Antibody Fv variants against the co-chaperone DjlA N-terminal domain-containing protein

Target, a bacterial protein or one domain of it (residues unprefixed): MAFKLTLEEALKEALQDDHKVSKYEAKVIRELIMADGKVSEQEKAFLEKALHSNHFDDEAFELLSGVLLRSHLKD

Starting Fv (heavy chain H:, light chain L:, each numbered sequentially): VH: EVQLVQSGAEVKKPGASVKVSCKASGYSITYTILYWVRQAPGQGLEWIGEILVVLGKTNFNEKFKSRATLTVDTSTSTAYLELSSLRSEDTAVYYCARGQGLSYWGQGTLVTVSS VL: DIQMTQSPSSLSASVGDRVTITCKASQNINNYLAWFQQKPGKAPKGLIYSASNLESGVPSRFSGSGSGTDFTLTISSLQPEDFATYYCQQSGSLTLTFGQGTKVEIK

Folding the sequences together gives this model.
Amino acid sequence: MAFKLTLEEALKEALQDDHKVSKYEAKVIRELIMADGKVSEQEKAFLEKALHSNHFDDEAFELLSGVLLRSHLKD
Amino acid sequence: EVQLVQSGAEVKKPGASVKVSCKASGYSITYTILYWVRQAPGQGLEWIGEILVVLGKTNFNEKFKSRATLTVDTSTSTAYLELSSLRSEDTAVYYCARGQGLSYWGQGTLVTVSS
Amino acid sequence: DIQMTQSPSSLSASVGDRVTITCKASQNINNYLAWFQQKPGKAPKGLIYSASNLESGVPSRFSGSGSGTDFTLTISSLQPEDFATYYCQQSGSLTLTFGQGTKVEIK
Repeated sequence: MAFKLTLEEALKEALQDDHKVSKYEAKVIRELIMADGKVSEQEKAFLEKALHSNHFDDEAFELLSGVLLRSHLKD
Repeated sequence: EVQLVQSGAEVKKPGASVKVSCKASGYSITYTILYWVRQAPGQGLEWIGEILVVLGKTNFNEKFKSRATLTVDTSTSTAYLELSSLRSEDTAVYYCARGQGLSYWGQGTLVTVSS
Repeated sequence: DIQMTQSPSSLSASVGDRVTITCKASQNINNYLAWFQQKPGKAPKGLIYSASNLESGVPSRFSGSGSGTDFTLTISSLQPEDFATYYCQQSGSLTLTFGQGTKVEIK
């Protein structure tokens, strides 16, 4: 819950200027998700929805979708 | 120079299946969502479904869910839409598109379903 | 299931006119709204993402506004190359929905 609220705030901040997540902002979001070295089911669901609904540059999308790929391989 | 190049036009009979290919170049097909959209002659755009390639996870328009299959072969950078049990109302141009907001579109594939 | 309704379905205008197209969502979609242009025989082209942001290479005469359920695409000074059909599209849910389109004809 608290982590999800922080992540939603980070995504909002990333989208404020041009409504597009840059590679730089994607790195920040990745660090928030990976803070304890694990990706929760809530974080996976949040990230899947975020990747579906929001605009990312190509590198940002690659960075964050890579988090999903790696988390599935380790589950 | 991101490109999506689709397979050529097809003519099918009712009840058959069609498989449309969409080959990506200019970046890795793995790190994207690929969308499939169709447009019947003189009509608007209709979303068929999408695939989040890294997971193979699909979402479909319910209208197509029972008849549509989306796959990706990452070794050839090629996505596929297969639509089965074709009817005349499936006559349309079928597009693949990639990226958030459907930024890049293939050239379209005309599928004609006629007796 | 989110329906998108565009108005008008078609319009005719002269070069230089200000053209406004509206799109209404059946539910709140925040700013998850895109606009596309399609010319006959061509694939659609993205114009606006996230309700108000221009896609790269799109002329500044195009602008988008709105949030929630009511959205507007404006062409401030219509040009001959703007003859096309315009579609809105929502991504506020896991399903995508297009408006029915607005055909813009140049007099």

All structures and binding outcomes here were predicted, and none was measured.

Variant 1. Binding was evaluated for H:L55I with L:L96W, which together improved the prediction. In CDR-H2, H:Ile55 packed against the target's Glu48, Leu68 and His72, as leucine had. In CDR-L3, L:Trp96 gave up leucine's contact with His52, and L:Ser91 lost a hydrogen bond to Ser53. The contacts did not explain the gain, but this became the incumbent.

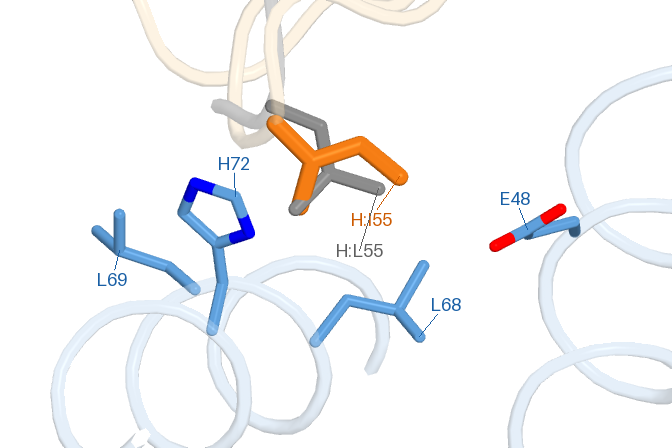
H:L55I beside Glu48, Leu68, Leu69 and His72, with the old side chain gray, the new one orange and target residues blue. The close-ups each come from a single predicted structure, whose polar contacts are dashed; the text goes by what most predictions agree on, which may be fewer bonds.

Variant 2. As a result of H:I55V and L:S50D, predicted affinity fell sharply. No reliable complex emerged, so the new contacts could not be read. Valine may have been too short for the Leu68 patch, or the CDR-L2 aspartate, replacing a serine that grazed His19 and His55, may have been unwelcome near the acidic Asp18.

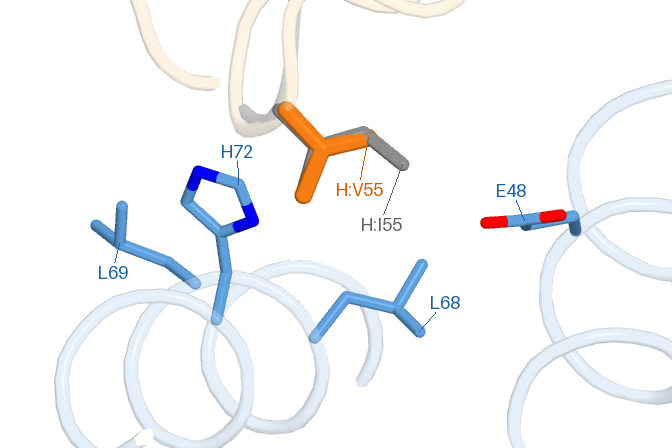
H:I55V with Glu48, Leu68, Leu69 and His72.

Variant 3. Checked in silico, H:L52V with L:L94H looked like a major downgrade. H:Leu52 had brushed Glu48, Phe61 and Leu68, while L:Leu94 had packed on His52 and bonded to it through its backbone. Both leucines may have helped seat the Fv, but without a credible docking neither substitution could be singled out.

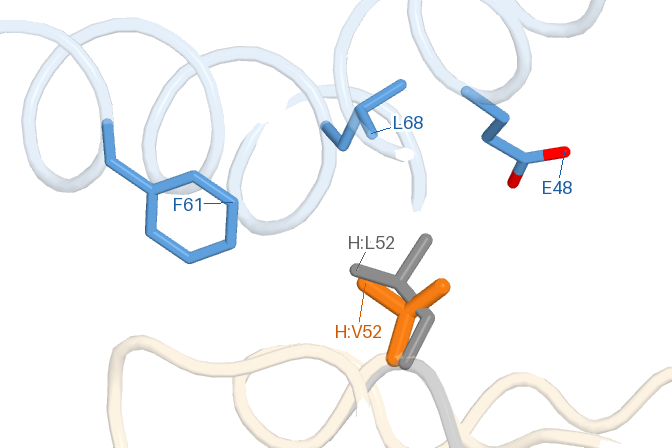
H:L52V with Glu48, Phe61 and Leu68.

Variant 4. Next came H:T32I and L:N31S, and predicted affinity worsened. The original residues, in CDR-H1 and CDR-L1, had only skimmed Phe61 and His19, respectively. The variant could not be placed with confidence, and such light contacts did little to explain why.

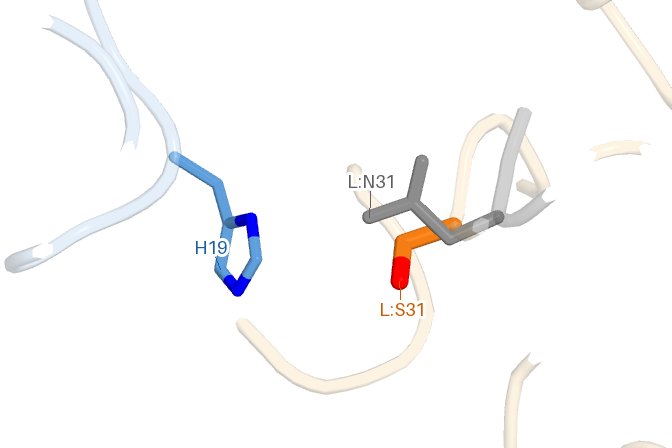
L:N31S with His19.

Variant 5. The change to H:Y35H and H:Q100H helped predicted binding. In CDR-H3, H:Gln100 had made only glancing contacts with His55, Phe56 and Phe61. Histidine packed against both phenylalanines, hydrogen-bonded to Asp58 and made a backbone-to-backbone bond with Phe56, plausibly because a flat, polar ring suited this aromatic and acidic site. H:His35 lost tyrosine's faint contact with His52, and L:Asn53 gained a bond to His19. Both substitutions were carried forward, their shares unresolved.

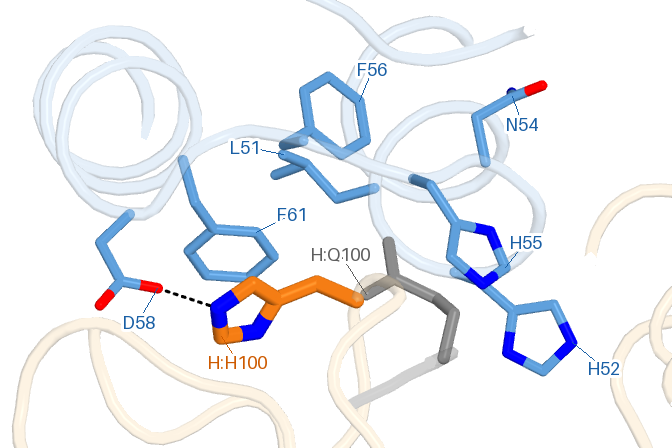
H:Q100H with His55, Phe56, Asp58 and Phe61.

Variant 6. Binding was evaluated for H:I55Y with L:E55Y, which badly hurt the prediction. H:Tyr55 hydrogen-bonded to Glu48 and still reached Leu68 and His72, while L:Tyr55 packed against His55 more fully than glutamate had. However, H:His100 lost its bonds to Phe56 and Asp58. The added bulk may have shifted CDR-H3, a cost that a new bond from L:Ser91 to Ser53 did not offset.

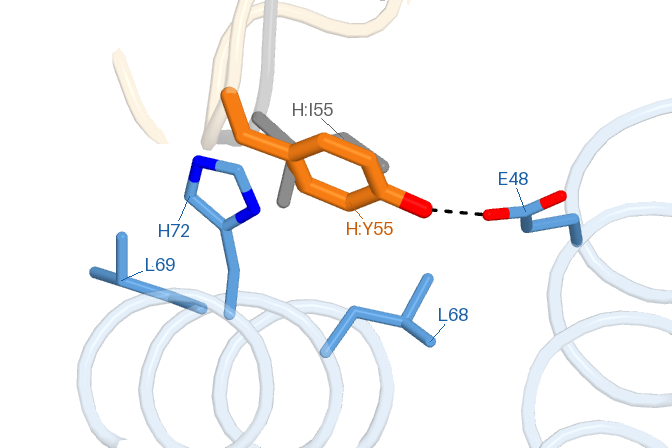
H:I55Y with Glu48, Leu68, Leu69 and His72.

Variant 7. With H:T32S and H:V54M, predicted affinity held. H:Ser32 grazed Phe61 just as threonine had. The longer H:Met54 added Leu68 to valine's contacts with Ser65 and Leu69, and H:Tyr31 and H:Leu52 also gained packing. Broader coverage of these helical residues brought no evident benefit, so the incumbent stayed.

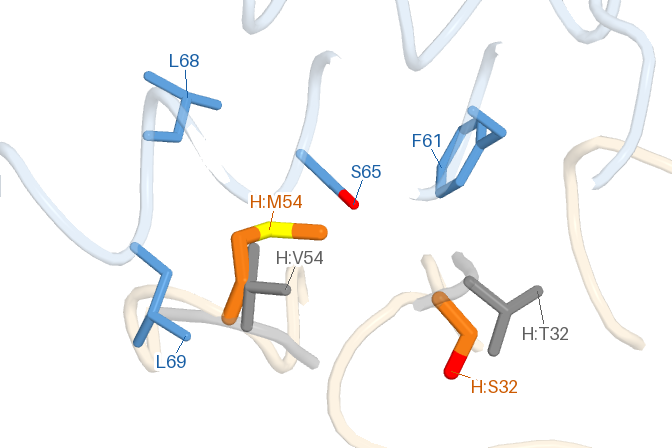
H:V54M and H:T32S with Phe61, Ser65, Leu68 and Leu69.

Variant 8. Modelled together, H:G56S and L:N53S looked like an upgrade. Neither residue at H:56 made a lasting target contact. In CDR-L2, L:Ser53 kept asparagine's hydrogen bond to the Asp18 backbone but lost its contacts with His19, as L:Asn31 lost its bond there. The shrinking contacts offered no explanation for the gain. This variant became the incumbent.

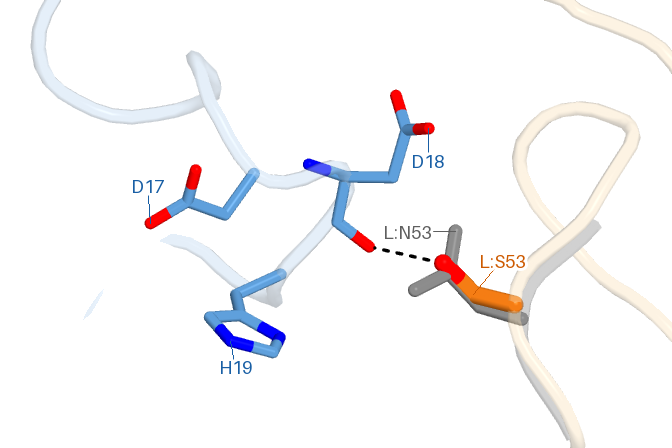
L:N53S with Asp17, Asp18 and His19.

Variant 9. H:T32S returned alongside H:G99L, and predicted affinity improved. Position H:32 still only grazed Phe61, but H:Leu99 made a backbone hydrogen bond to His55 where glycine had no stable contact. Since the bond used the main chain, leucine may have acted by steadying CDR-H3. L:Trp96 now packed against and bonded to His52, while L:Tyr32 lost its bond to Asn54. Both substitutions were kept.

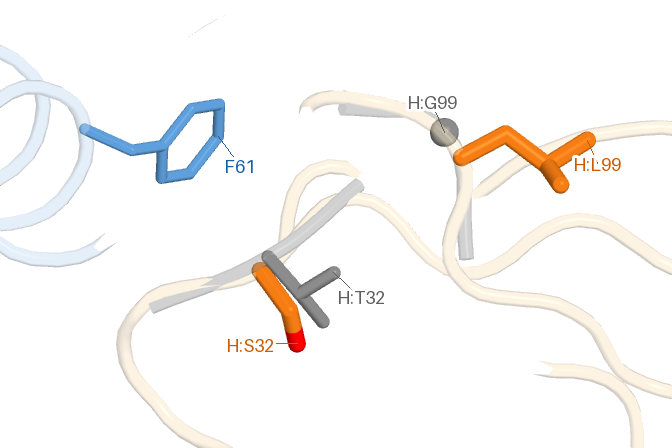
H:T32S and H:G99L with Phe61.

Variant 10. The H:K57E and L:Y49T changes severely hurt predicted binding. H:Lys57 had formed a salt bridge with Glu48, and glutamate put a like charge there instead. The framework residue L:Tyr49 had bonded to the Asp18 backbone and covered His19, Lys20 and His55, whereas threonine reached only His55. L:Ser53 also lost a bond to His19 that it had made in the incumbent. Either substitution could plausibly have done the damage.

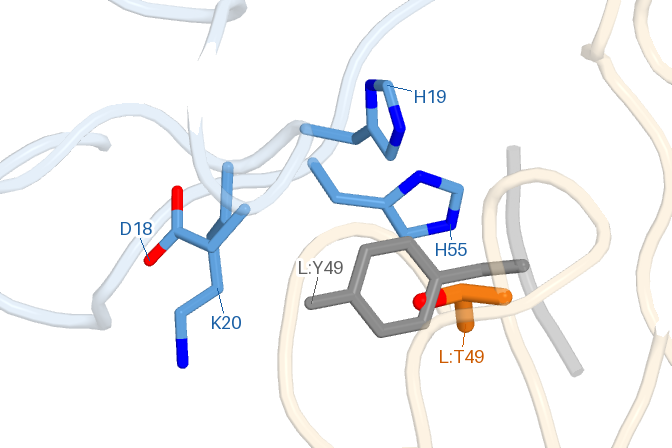
L:Y49T with Asp18, His19, Lys20 and His55.

Variant 11. Binding was evaluated for H:K57H with L:S50Y, which left the prediction about level. H:His57 replaced the Glu48 salt bridge with a hydrogen bond, suggesting that a polar partner might suffice there. L:Tyr50 packed on His19 as serine had, and L:Tyr32 regained Asn54. Neither substitution was adopted.

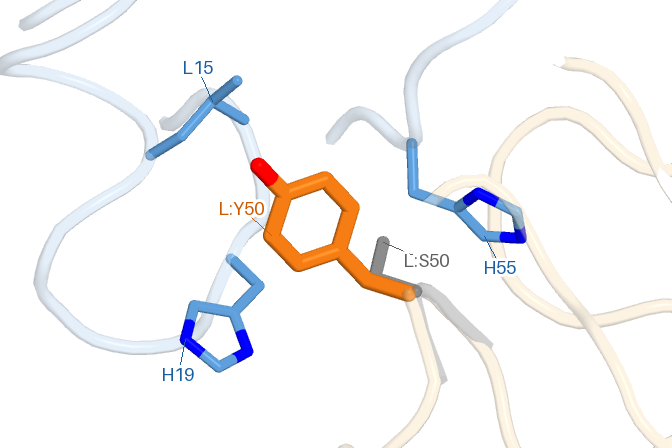
L:S50Y with Leu15, His19 and His55.

Variant 12. As a result of H:R98P and L:S93Y, predicted affinity dropped steeply, and no trustworthy complex was obtained. Proline removed the charge that H:Arg98 had paired with Asp58 and may have distorted CDR-H3. Tyrosine could also have disturbed CDR-L3, where the L:Ser93 backbone had bonded to His52.

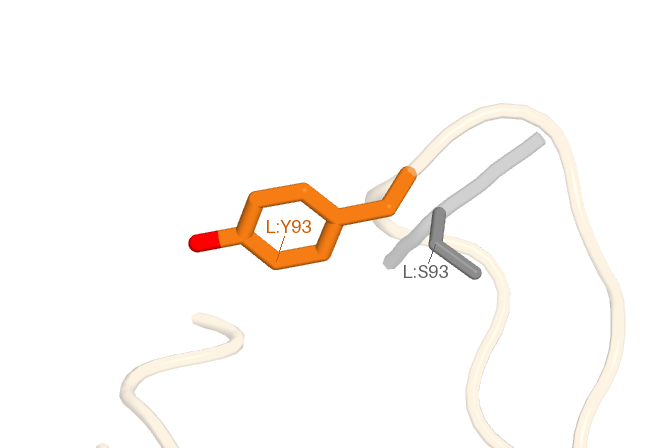
L:S93Y, with no target residue near enough to be drawn.

Variant 13. Checked in silico, H:Y31F with L:W96L looked like a wash. H:Phe31 packed on Glu62 and Leu69 as tyrosine had, so the hydroxyl seemed dispensable. L:Leu96 kept the packing on His52 without tryptophan's hydrogen bond, perhaps offset by new contacts elsewhere with Glu48, Lys49 and Ser53. The incumbent was retained.

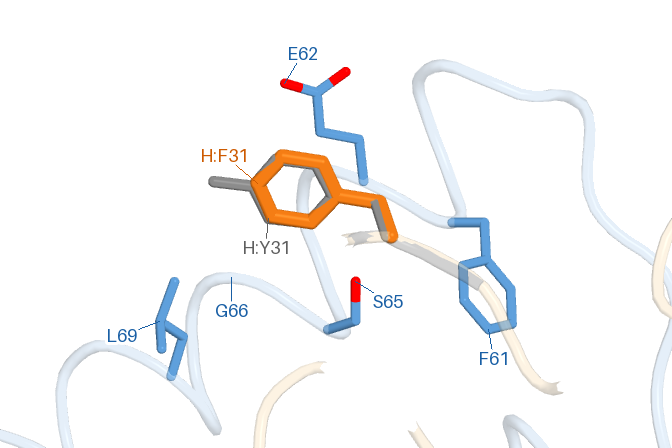
H:Y31F with Phe61, Glu62, Ser65, Gly66 and Leu69.

Variant 14. With the reversions H:S32T and H:S56G, predicted affinity was maintained. H:32 still lay lightly against Phe61, and H:56 still had no steady partner. This suggested that the gains in variants 8 and 9 owed more to L:N53S and H:G99L. The incumbent kept its serines.

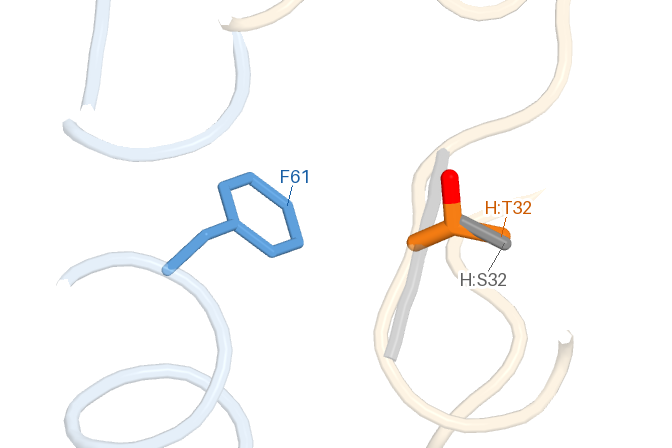
H:S32T with Phe61.

Variant 15. The H:S32G and H:I33F changes hurt predicted binding greatly. Glycine still grazed Phe61, and H:Phe33 added His52 to isoleucine's packing on Leu51 and Phe61. Yet the backbone bond to His55 moved from H:Leu99 to H:Gly101. The larger ring may have displaced CDR-H3, or glycine may have loosened CDR-H1.

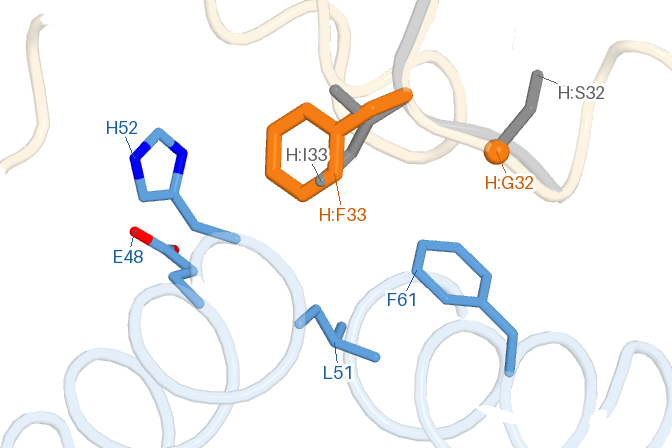
H:I33F and H:S32G with Glu48, Leu51, His52 and Phe61.

Variant 16. Binding was evaluated for H:I55L with H:L99D, which made the prediction much worse. H:Leu55 kept Leu68 and His72 but lost Glu48. H:Asp99 lost the bond to His55 and only brushed His52. Although H:Ile33 and H:Leu52 gained packing, CDR-L3 lost its bonds from L:Ser91 to Ser53 and from L:Ser93 and L:Trp96 to His52. Leucine had served at H:55 in the starting design, making the new charge the likelier cause.

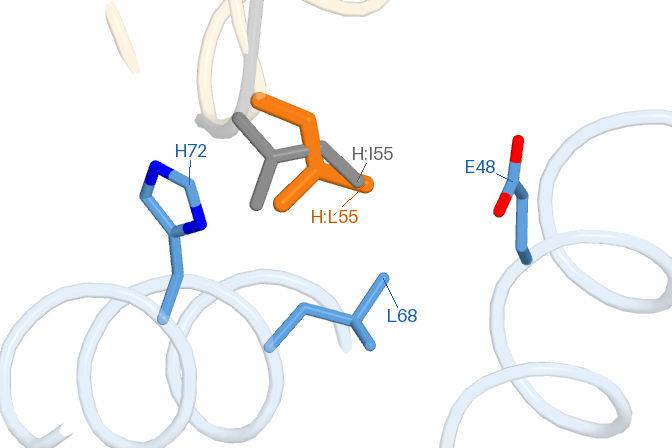
H:I55L with Glu48, Leu68 and His72.

Variant 17. With L:L94K and L:W96Q, predicted affinity decreased. L:Lys94 skimmed His52 as leucine had, and L:Gln96 packed on it without tryptophan's hydrogen bond. The His55 bond again moved from H:Leu99 to H:Gly101, and H:Tyr31 lost Leu69. Leucine at L:96 had also lacked the His52 bond without a net penalty, so lost hydrophobic character seemed the better explanation.

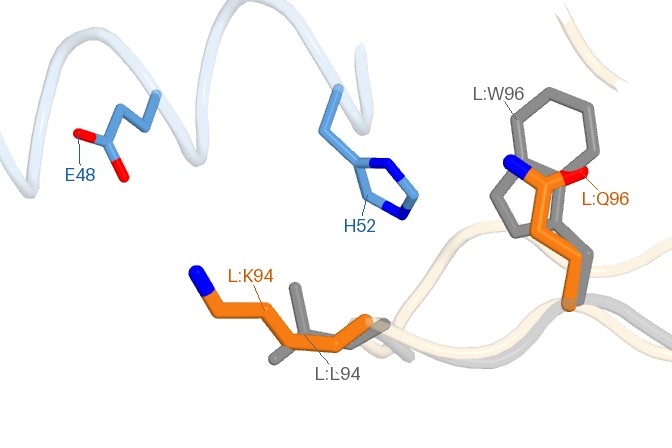
L:W96Q and L:L94K with Glu48 and His52.

The best design was variant 9, with a confidently modelled interface and far better predicted binding than the start. It carried H:T32S, H:Y35H, H:L55I, H:G56S, H:G99L, H:Q100H, L:N53S and L:L96W.

Final Fv: VH: EVQLVQSGAEVKKPGASVKVSCKASGYSITYSILHWVRQAPGQGLEWIGEILVVISKTNFNEKFKSRATLTVDTSTSTAYLELSSLRSEDTAVYYCARLHGLSYWGQGTLVTVSS VL: DIQMTQSPSSLSASVGDRVTITCKASQNINNYLAWFQQKPGKAPKGLIYSASSLESGVPSRFSGSGSGTDFTLTISSLQPEDFATYYCQQSGSLTWTFGQGTKVEIK

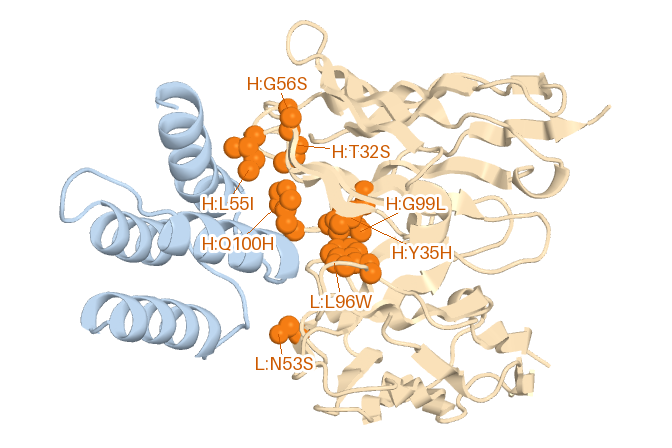
The final complex, with the target pale blue, the binder pale orange and side chains that differ from the start as orange spheres.

Although substitutions always came in pairs, the predictions favored a consistent picture. On the helical surface, they favored medium aliphatic side chains: H:Ile33 on Leu51 and Phe61, H:Ile55 on Glu48, Leu68 and His72, and valine or methionine at H:54 on Ser65 and Leu69. An aromatic ring at H:31 covered Glu62 and Leu69. Asp58 was met by H:Arg98, and Glu48 by lysine or histidine at H:57.

At the His55 and Phe56 loop, they favored H:Leu99 and H:His100, both bonding through the backbone, with the histidine also against Phe61. His52 was held by H:Glu50, the L:Ser93 backbone and a hydrophobic residue at L:96. The loop from Asp18 to Lys20 suited L:Tyr49 and a small polar residue at L:53.

The predictions disfavored variants with new acidic residues at H:57, H:99 or L:50, proline at H:98, aromatic bulk at H:33 or H:55, shorter side chains at H:52, H:55 or L:49, or polar replacements at L:94 and L:96. Added contacts did not rescue variants in which CDR-H3 lost its original backbone bonds.